# A minibinder against a bacterial lysozyme

The starting design was a 66-residue minibinder, two helices joined by a long loop, modelled against a lysozyme from Pseudomonadota. Its loop reached into a site on the target, while both helices leaned on a neighbouring surface. All structures and outcomes here were predicted by computer, and no binding was measured.

Target: MADFPWDQVVKDLSVFEGRFSYMYLDTVGCVTVGVGKMLPDAAAARKLPFVDRVTGSAATADDIANDFASVKKQTAGLLASKYKPFTKIDLPDTEIDKLLLAEAEDFDGQVRRNFSGYDDYPVDARRVILDMAFNLGMGGLLKFKKFKAAAEAHDWATAAAECKRGGIQQSRNDWAKNLLLEVAQAG

Starting binder: VTRAELEARYAAAKEVVRQLIEANKEYFARQYAENGGRLLSGFQIEPLAEAQRVVQDLFEQLEAMQ

The predicted pose of the binder on its target:
């Protein structure tokens, strides 16, 4: 528990998923902040400790409502960076990390319940499995039946051959494969 | 291509995206509910992803005309 590299997990997910301190629209037009955290309404956004981007002062309820509305009316399908000009407030990095860590810990628990012997897996194998769970959801991850069987057998070379995800960056797939190959060579 | 022509194409492309989002709204609602308020980044609806690339391209073209 204390030796699991949660700081590294948060860093990796931020890089792979994208990380934005301002409100933006996700793929389907829902207001989102940080690392993919959807805000269903302005009330949800008001619970977060946004700050003024220029002054650093706490954002008011009106500031938050205004940014939410300004972003909500834009079209979905733009790169997240295109929404920044419609906003004036940011969520501090410490709050983004807090939200992301809570989500990553939830997925870790779900992986533990579904992958036999998970607590005995090498740390770097757990990092890859957690990234797959976060990216695919547990339902998607569990469709990787050969990967799961390989992991449960501690066959990390086969796991590396079976971990490729369609539709994601090549660098993310290469990262996962190479980390599992390193695990295999260490054992 | 004139600005007026680009604006018309942009409006049409946005409507395609809106329709595809609406047609799949229950799928997206399930993702949010099952994944802690998050869409899954690992799987995309290919017609929607394609329509969104068109919107992004037209947005950039209009942005460049300012």

In the binder's first helix, Ile21 and Phe28 rested on target Val28, and Tyr32 hydrogen-bonded to target Asp26. In the loop, Arg38 formed a salt bridge with target Glu103, and Ser41 bonded to target Glu17 and Asn135. The second helix lay along target Gly77, Leu78, Leu79 and Lys82.

Every replacement was made in the binder. Each variant was built from, and compared with, the best design so far, called the reference.

1. With p.Tyr10Phe/p.Gln44Pro, the design was more likely to bind, by the model. In the first helix, Tyr10 had only grazed target Thr75, whereas Phe10 packed against it. In the loop, Pro44 likewise turned a glancing contact with target Gly167 into a close one. Both side chains are less polar than before, and proline may have stiffened the loop, but their contributions could not be separated. This became the reference.

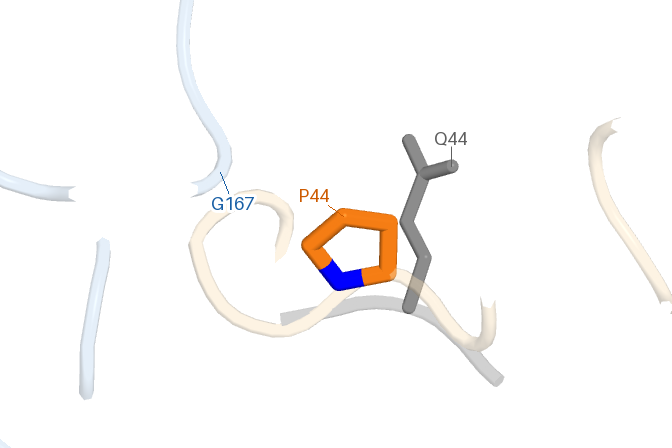
The p.Gln44Pro replacement beside target Gly167, with the old side chain gray, the new one orange and target residues blue. Throughout, dashed lines are the polar contacts of just the one model drawn; the text goes by what most predictions agree on, which may be fewer bonds.

2. For p.Phe59Ile/p.Glu60Lys, the predicted effect was strongly negative, and the model found no reliable placement for the binder. In the second helix, Phe59 had covered target Leu78 and Lys82, and Glu60 had lain at the edge of that lysine. Losing the broad ring could have mattered, as could bringing a positive charge near another.

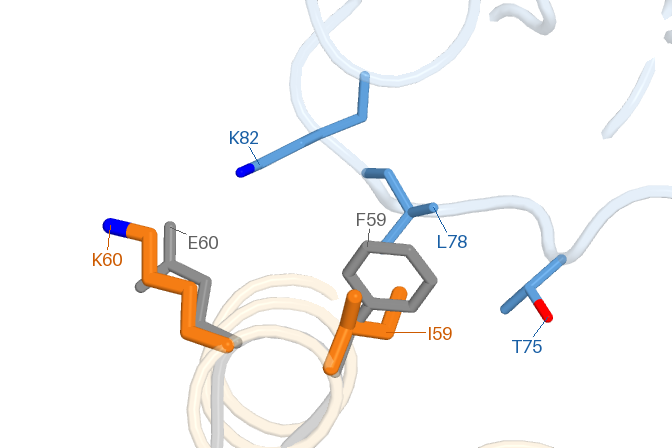
The p.Phe59Ile/p.Glu60Lys variant overlaid on the reference pose, with target Thr75, Leu78 and Lys82.

3. The pair p.Leu40Pro/p.Gln52Asn had a positive predicted effect. In the loop, Pro40 kept the leucine's contact with target Leu136 but not with Gly137. In the second helix, the shorter Asn52 still bonded to the backbone of target Thr27 and touched Gly77. Binder Val17, Pro44 and Val55 gained contacts, while Phe10, Leu39 and Gly42 each lost one, suggesting that the binder had settled differently. Both replacements were carried forward.

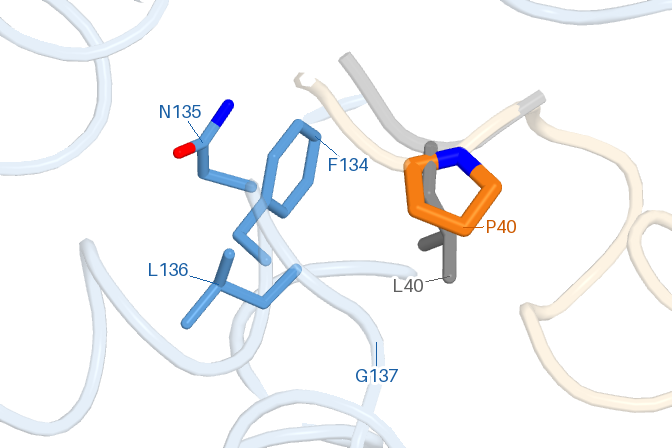
The p.Leu40Pro replacement with target Phe134, Asn135, Leu136 and Gly137.

4. The variant p.Lys14Tyr/p.Glu63Ser was far less likely to bind, by the model. In the first helix, Tyr14 reached target Ala76 as well as the lysine's partner, Thr75. At the end of the second helix, however, Ser63 could not replace the salt bridge from Glu63 to target Lys82, and the contacts newly gained in variant 3 disappeared. Either the missing charge or the bulky ring might have been responsible.

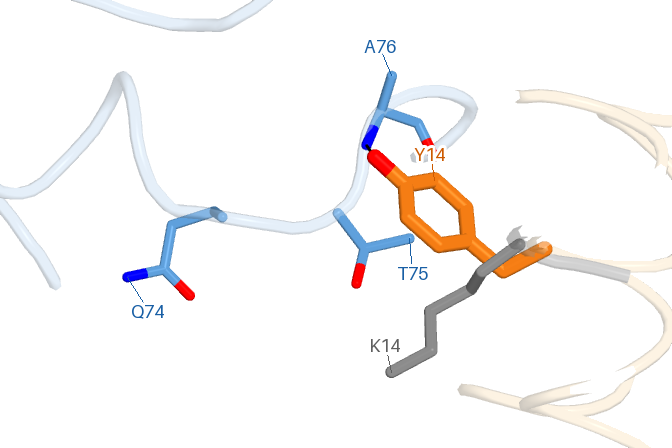
The p.Lys14Tyr replacement with target Gln74, Thr75 and Ala76.

5. After p.Ile21Arg/p.Tyr32Phe, the predicted effect was sharply negative, with no trustworthy pose. Both first-helix residues had packed on target Val28, and Tyr32 had also touched target Cys30 and Met38. Arginine put a charge into a nonpolar contact, and phenylalanine lacked the hydroxyl that had bonded to target Asp26. Either was a plausible cause.

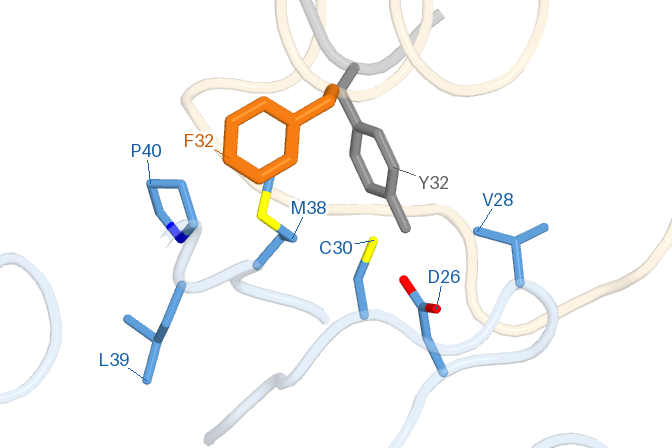
The p.Tyr32Phe replacement overlaid on the reference pose, with target residues including Asp26, Val28, Cys30 and Met38.

6. Combining p.Gly37Phe/p.Arg38Gln made binding less likely, by the model. In the loop, Phe37 preserved the glycine's backbone bond to target Met38 and added packing on target Met38 and Pro40. Gln38 still bonded to the backbone of target Val35, but it could not form the arginine's salt bridge with Glu103. The extra packing was not enough to keep the pair level with the reference.

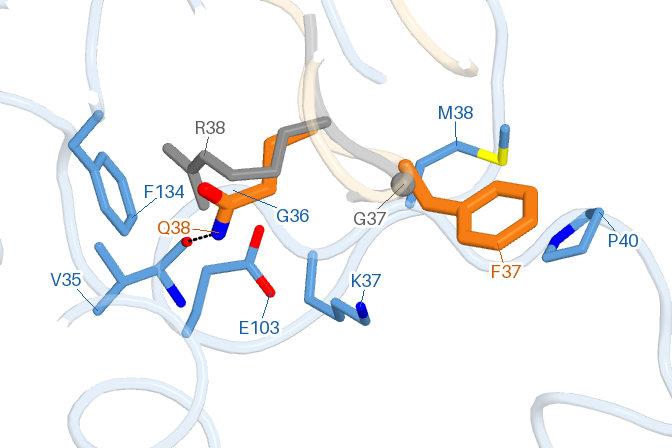
The p.Gly37Phe/p.Arg38Gln replacements with target residues including Val35, Met38, Pro40, Glu103 and Phe134.

7. For p.Lys14Met/p.Gln56Tyr, the model gave a large negative effect and an uncertain pose. Lys14 had rested on target Thr75. In the second helix, Gln56 had lain on target Leu78 and Leu79 and bonded to the Leu79 backbone, something a rigid tyrosine would struggle to copy. Still, this was the second large drop involving Lys14, so its loss could also have contributed.

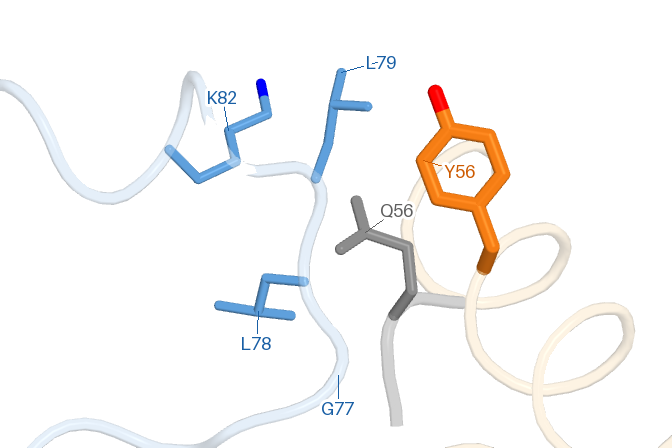
The p.Gln56Tyr replacement with target Gly77, Leu78, Leu79 and Lys82.

8. On its own, p.Ser41Met left the predicted likelihood of binding about the same. This loop residue kept its backbone bond to target Asn135, trading the serine's additional hydrogen bond for packing on target Asn135 and Ile168. The exchange appeared to be even, and the reference stayed.

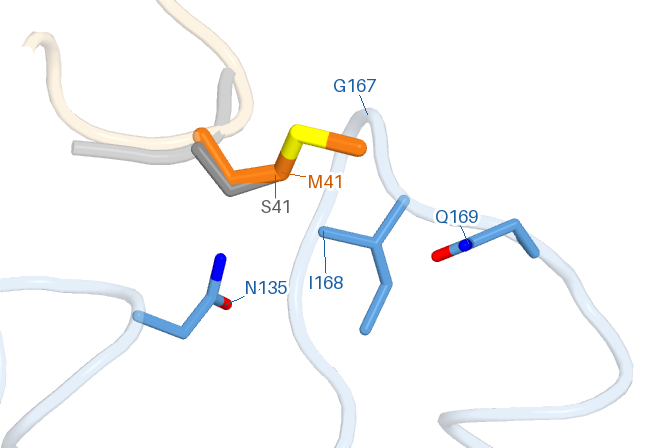
The p.Ser41Met replacement with target Asn135, Gly167, Ile168 and Gln169.

9. The predicted effect of p.Gly42Thr/p.Phe59Gln was negative. Thr42 reached target Ile168, where the loop glycine had only brushed Gly166 and Gly167. Gln59 stayed on target Lys82 but left Leu78, and binder Gln56 moved its backbone partner from target Leu79 to Gly77. A polar side chain probably covered the leucine poorly, although the branched threonine may also have strained the loop.

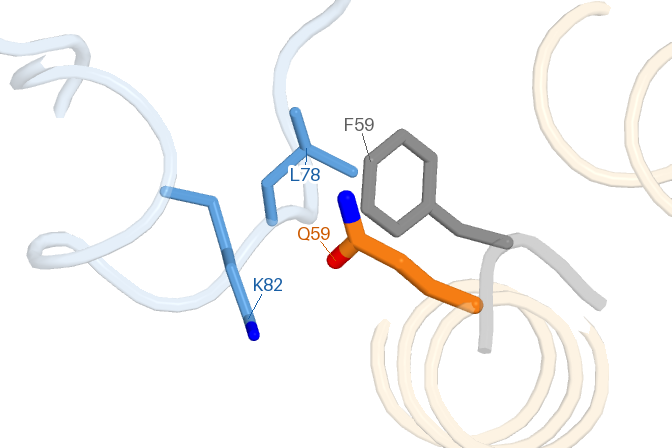
The p.Phe59Gln replacement with target Leu78 and Lys82.

10. Taken alone, p.Arg38Gln was less likely to bind, by the model. Glutamine retained the bond to the target Val35 backbone and the packing on Gly36 and Phe134, but it merely touched Glu103. This isolated one half of variant 6 and suggested that the positive charge mattered in this acidic pocket.

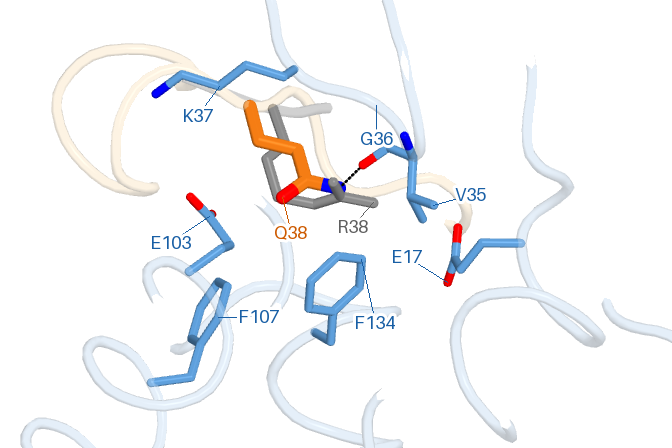
The p.Arg38Gln replacement with target residues including Glu17, Val35, Gly36, Glu103 and Phe134.

11. With p.Leu39Pro/p.Phe59Tyr, the predicted effect was negative. Tyr59 kept both of the phenylalanine's partners, target Leu78 and Lys82. In the loop, Pro39 lost the leucine's hold on target Val28, while binder Gly37 lost its backbone bond and binder Pro40 slipped off target Leu136. That pattern pointed to a distorted loop, without clearing the tyrosine.

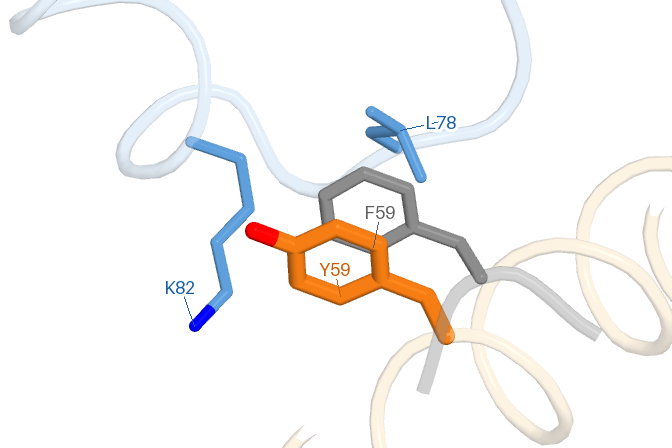
The p.Phe59Tyr replacement with target Leu78 and Lys82.

12. The single replacement p.Leu39Ile had an essentially neutral predicted effect and was not kept. Isoleucine left target Val28 and only skimmed Asp26, while binder Gly42 regained a backbone bond to target Asn135. The leucine's packing thus seemed dispensable, which hinted that any harm from proline here had come through the backbone.

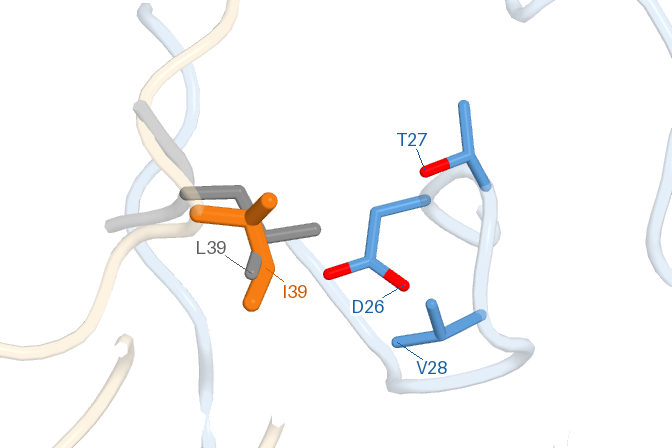
The p.Leu39Ile replacement with target Asp26, Thr27 and Val28.

13. By the model, p.Pro40Gln/p.Gln56Glu was less likely to bind. Gln40 made only faint contact with target Leu136, where proline had packed. Glu56 kept the bond to the target Leu79 backbone but lost the packing on that residue, and the contacts gained in variant 3 vanished. A looser loop or a charge beside the target's leucines could each have been the cause.

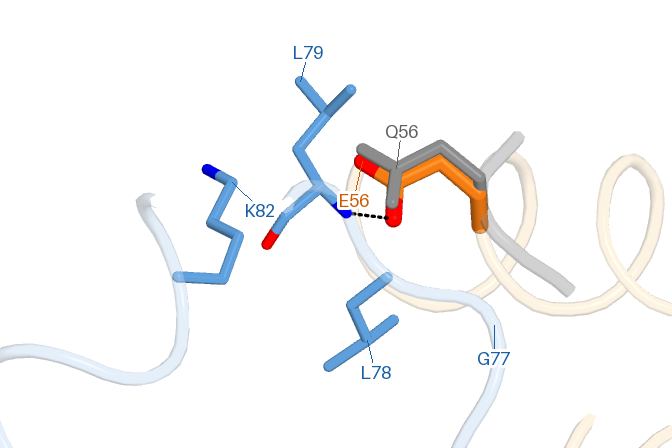
The p.Gln56Glu replacement with target Gly77, Leu78, Leu79 and Lys82.

14. For p.Phe43Asp/p.Ile45Leu, the predicted effect was positive. In the loop, Phe43 had only grazed target Thr27 and Val28, and Asp43 was just as marginal beside target Asn135 and Leu136. Position 45 had no stable partner before or after. Binder Gly42 recovered its backbone bond to target Asn135, but some packing was lost elsewhere, so the contacts did not clearly explain the gain. This became the reference.

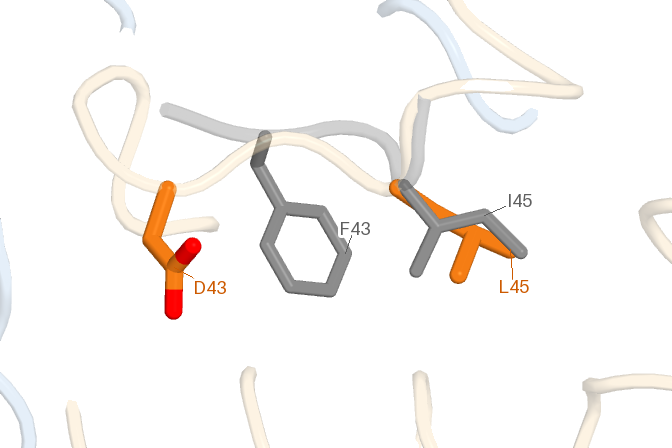
The p.Phe43Asp/p.Ile45Leu replacements, with the earlier binder overlaid on the new pose and no target residue near enough to draw.

15. The variant p.Ser41Phe/p.Gly42Ala was less likely to bind, by the model. Phe41 kept the backbone bond to target Asn135 and packed on Asn135, Gly166, Gly167 and Ile168, but it gave up the serine's bonds to Glu17 and Asn135. Ala42 lost the glycine's backbone bond to target Asn135. Since methionine had been tolerated at 41, the rigid ring or the neighbouring alanine seemed a likelier cause than nonpolar character alone.

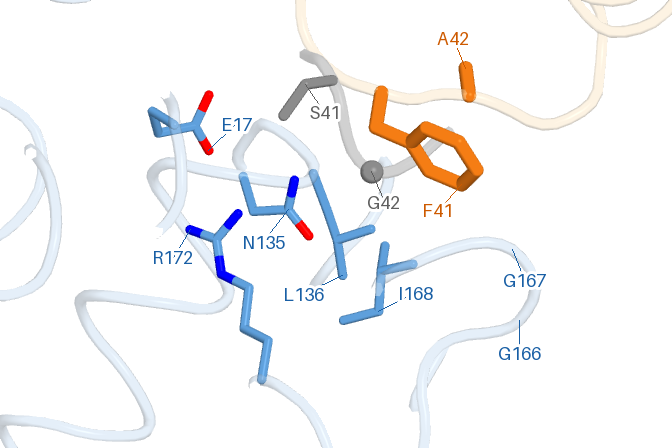
The p.Ser41Phe/p.Gly42Ala replacements with target residues including Glu17, Asn135, Gly166, Gly167 and Ile168.

16. With p.Gly42Ser/p.Asn52Ser, the predicted likelihood of binding hardly moved. Ser42 preserved the backbone bond to target Asn135. Ser52 stayed on target Gly77 but lost the asparagine's bond to Thr27. Gains elsewhere, including a bond from binder Asn35 to the target Met138 backbone, may have compensated. The reference was unchanged.

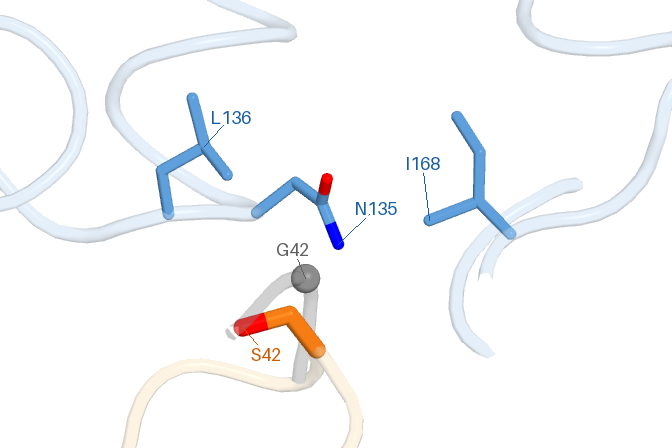
The p.Gly42Ser replacement with target Asn135, Leu136 and Ile168.

17. The replacement p.Ser41Asn made the design more likely to bind, by the model. Asn41 kept both bonds to target Asn135 and exchanged the bond to Glu17 for one to the Gly167 backbone. Binder Arg38 gained a bond to the target Gly36 backbone, although binder Gly42 lost its bond to Asn135. The longer amide apparently bridged polar groups that methionine and phenylalanine could not bond with. It was carried forward.

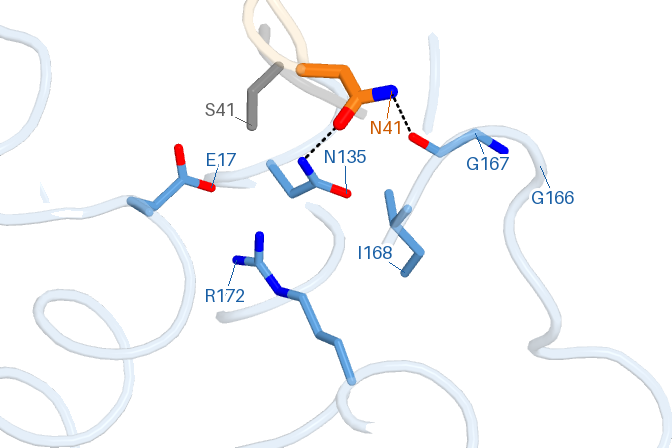
The p.Ser41Asn replacement with target residues including Glu17, Asn135, Gly167 and Ile168.

Variant 17 was the best design overall, carrying p.Tyr10Phe/p.Leu40Pro/p.Ser41Asn/p.Phe43Asp/p.Gln44Pro/p.Ile45Leu/p.Gln52Asn. By the model, it was far more likely to bind than the start, and its interface was predicted with confidence.

Final binder: VTRAELEARFAAAKEVVRQLIEANKEYFARQYAENGGRLPNGDPLEPLAEANRVVQDLFEQLEAMQ

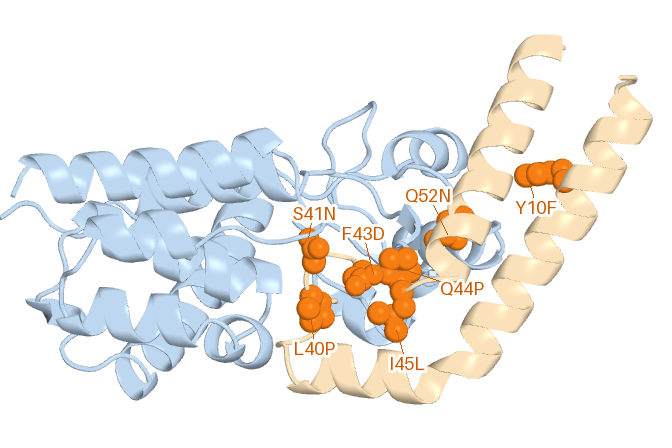
The final complex, with the target pale blue, the binder pale orange and side chains differing from the start as orange spheres.

For this target, the predictions favored a loop anchored by polar contacts. The clearest evidence came from single replacements in the binder: positively charged Arg38, which finally paired with both target Glu17 and Glu103, and the amide of Asn41, which linked target Asn135 and Gly167. Prolines at binder positions 40 and 44 accompanied gains, and position 42 tolerated glycine or serine.

On the helices, where the evidence came from paired replacements, the predictions favored nonpolar Ile21 and hydroxyl-bearing Tyr32 against target Val28 and Asp26, and Lys14 on target Thr75. They also favored neutral Gln56, aromatic Phe59 and acidic Glu63 along target Leu78, Leu79 and Lys82. They argued against giving up either salt-bridging residue, adding charge at nonpolar contacts or placing proline at binder position 39. Aromatic rings at binder positions 14, 37 and 41 added packing, but appeared only in variants predicted to bind less well.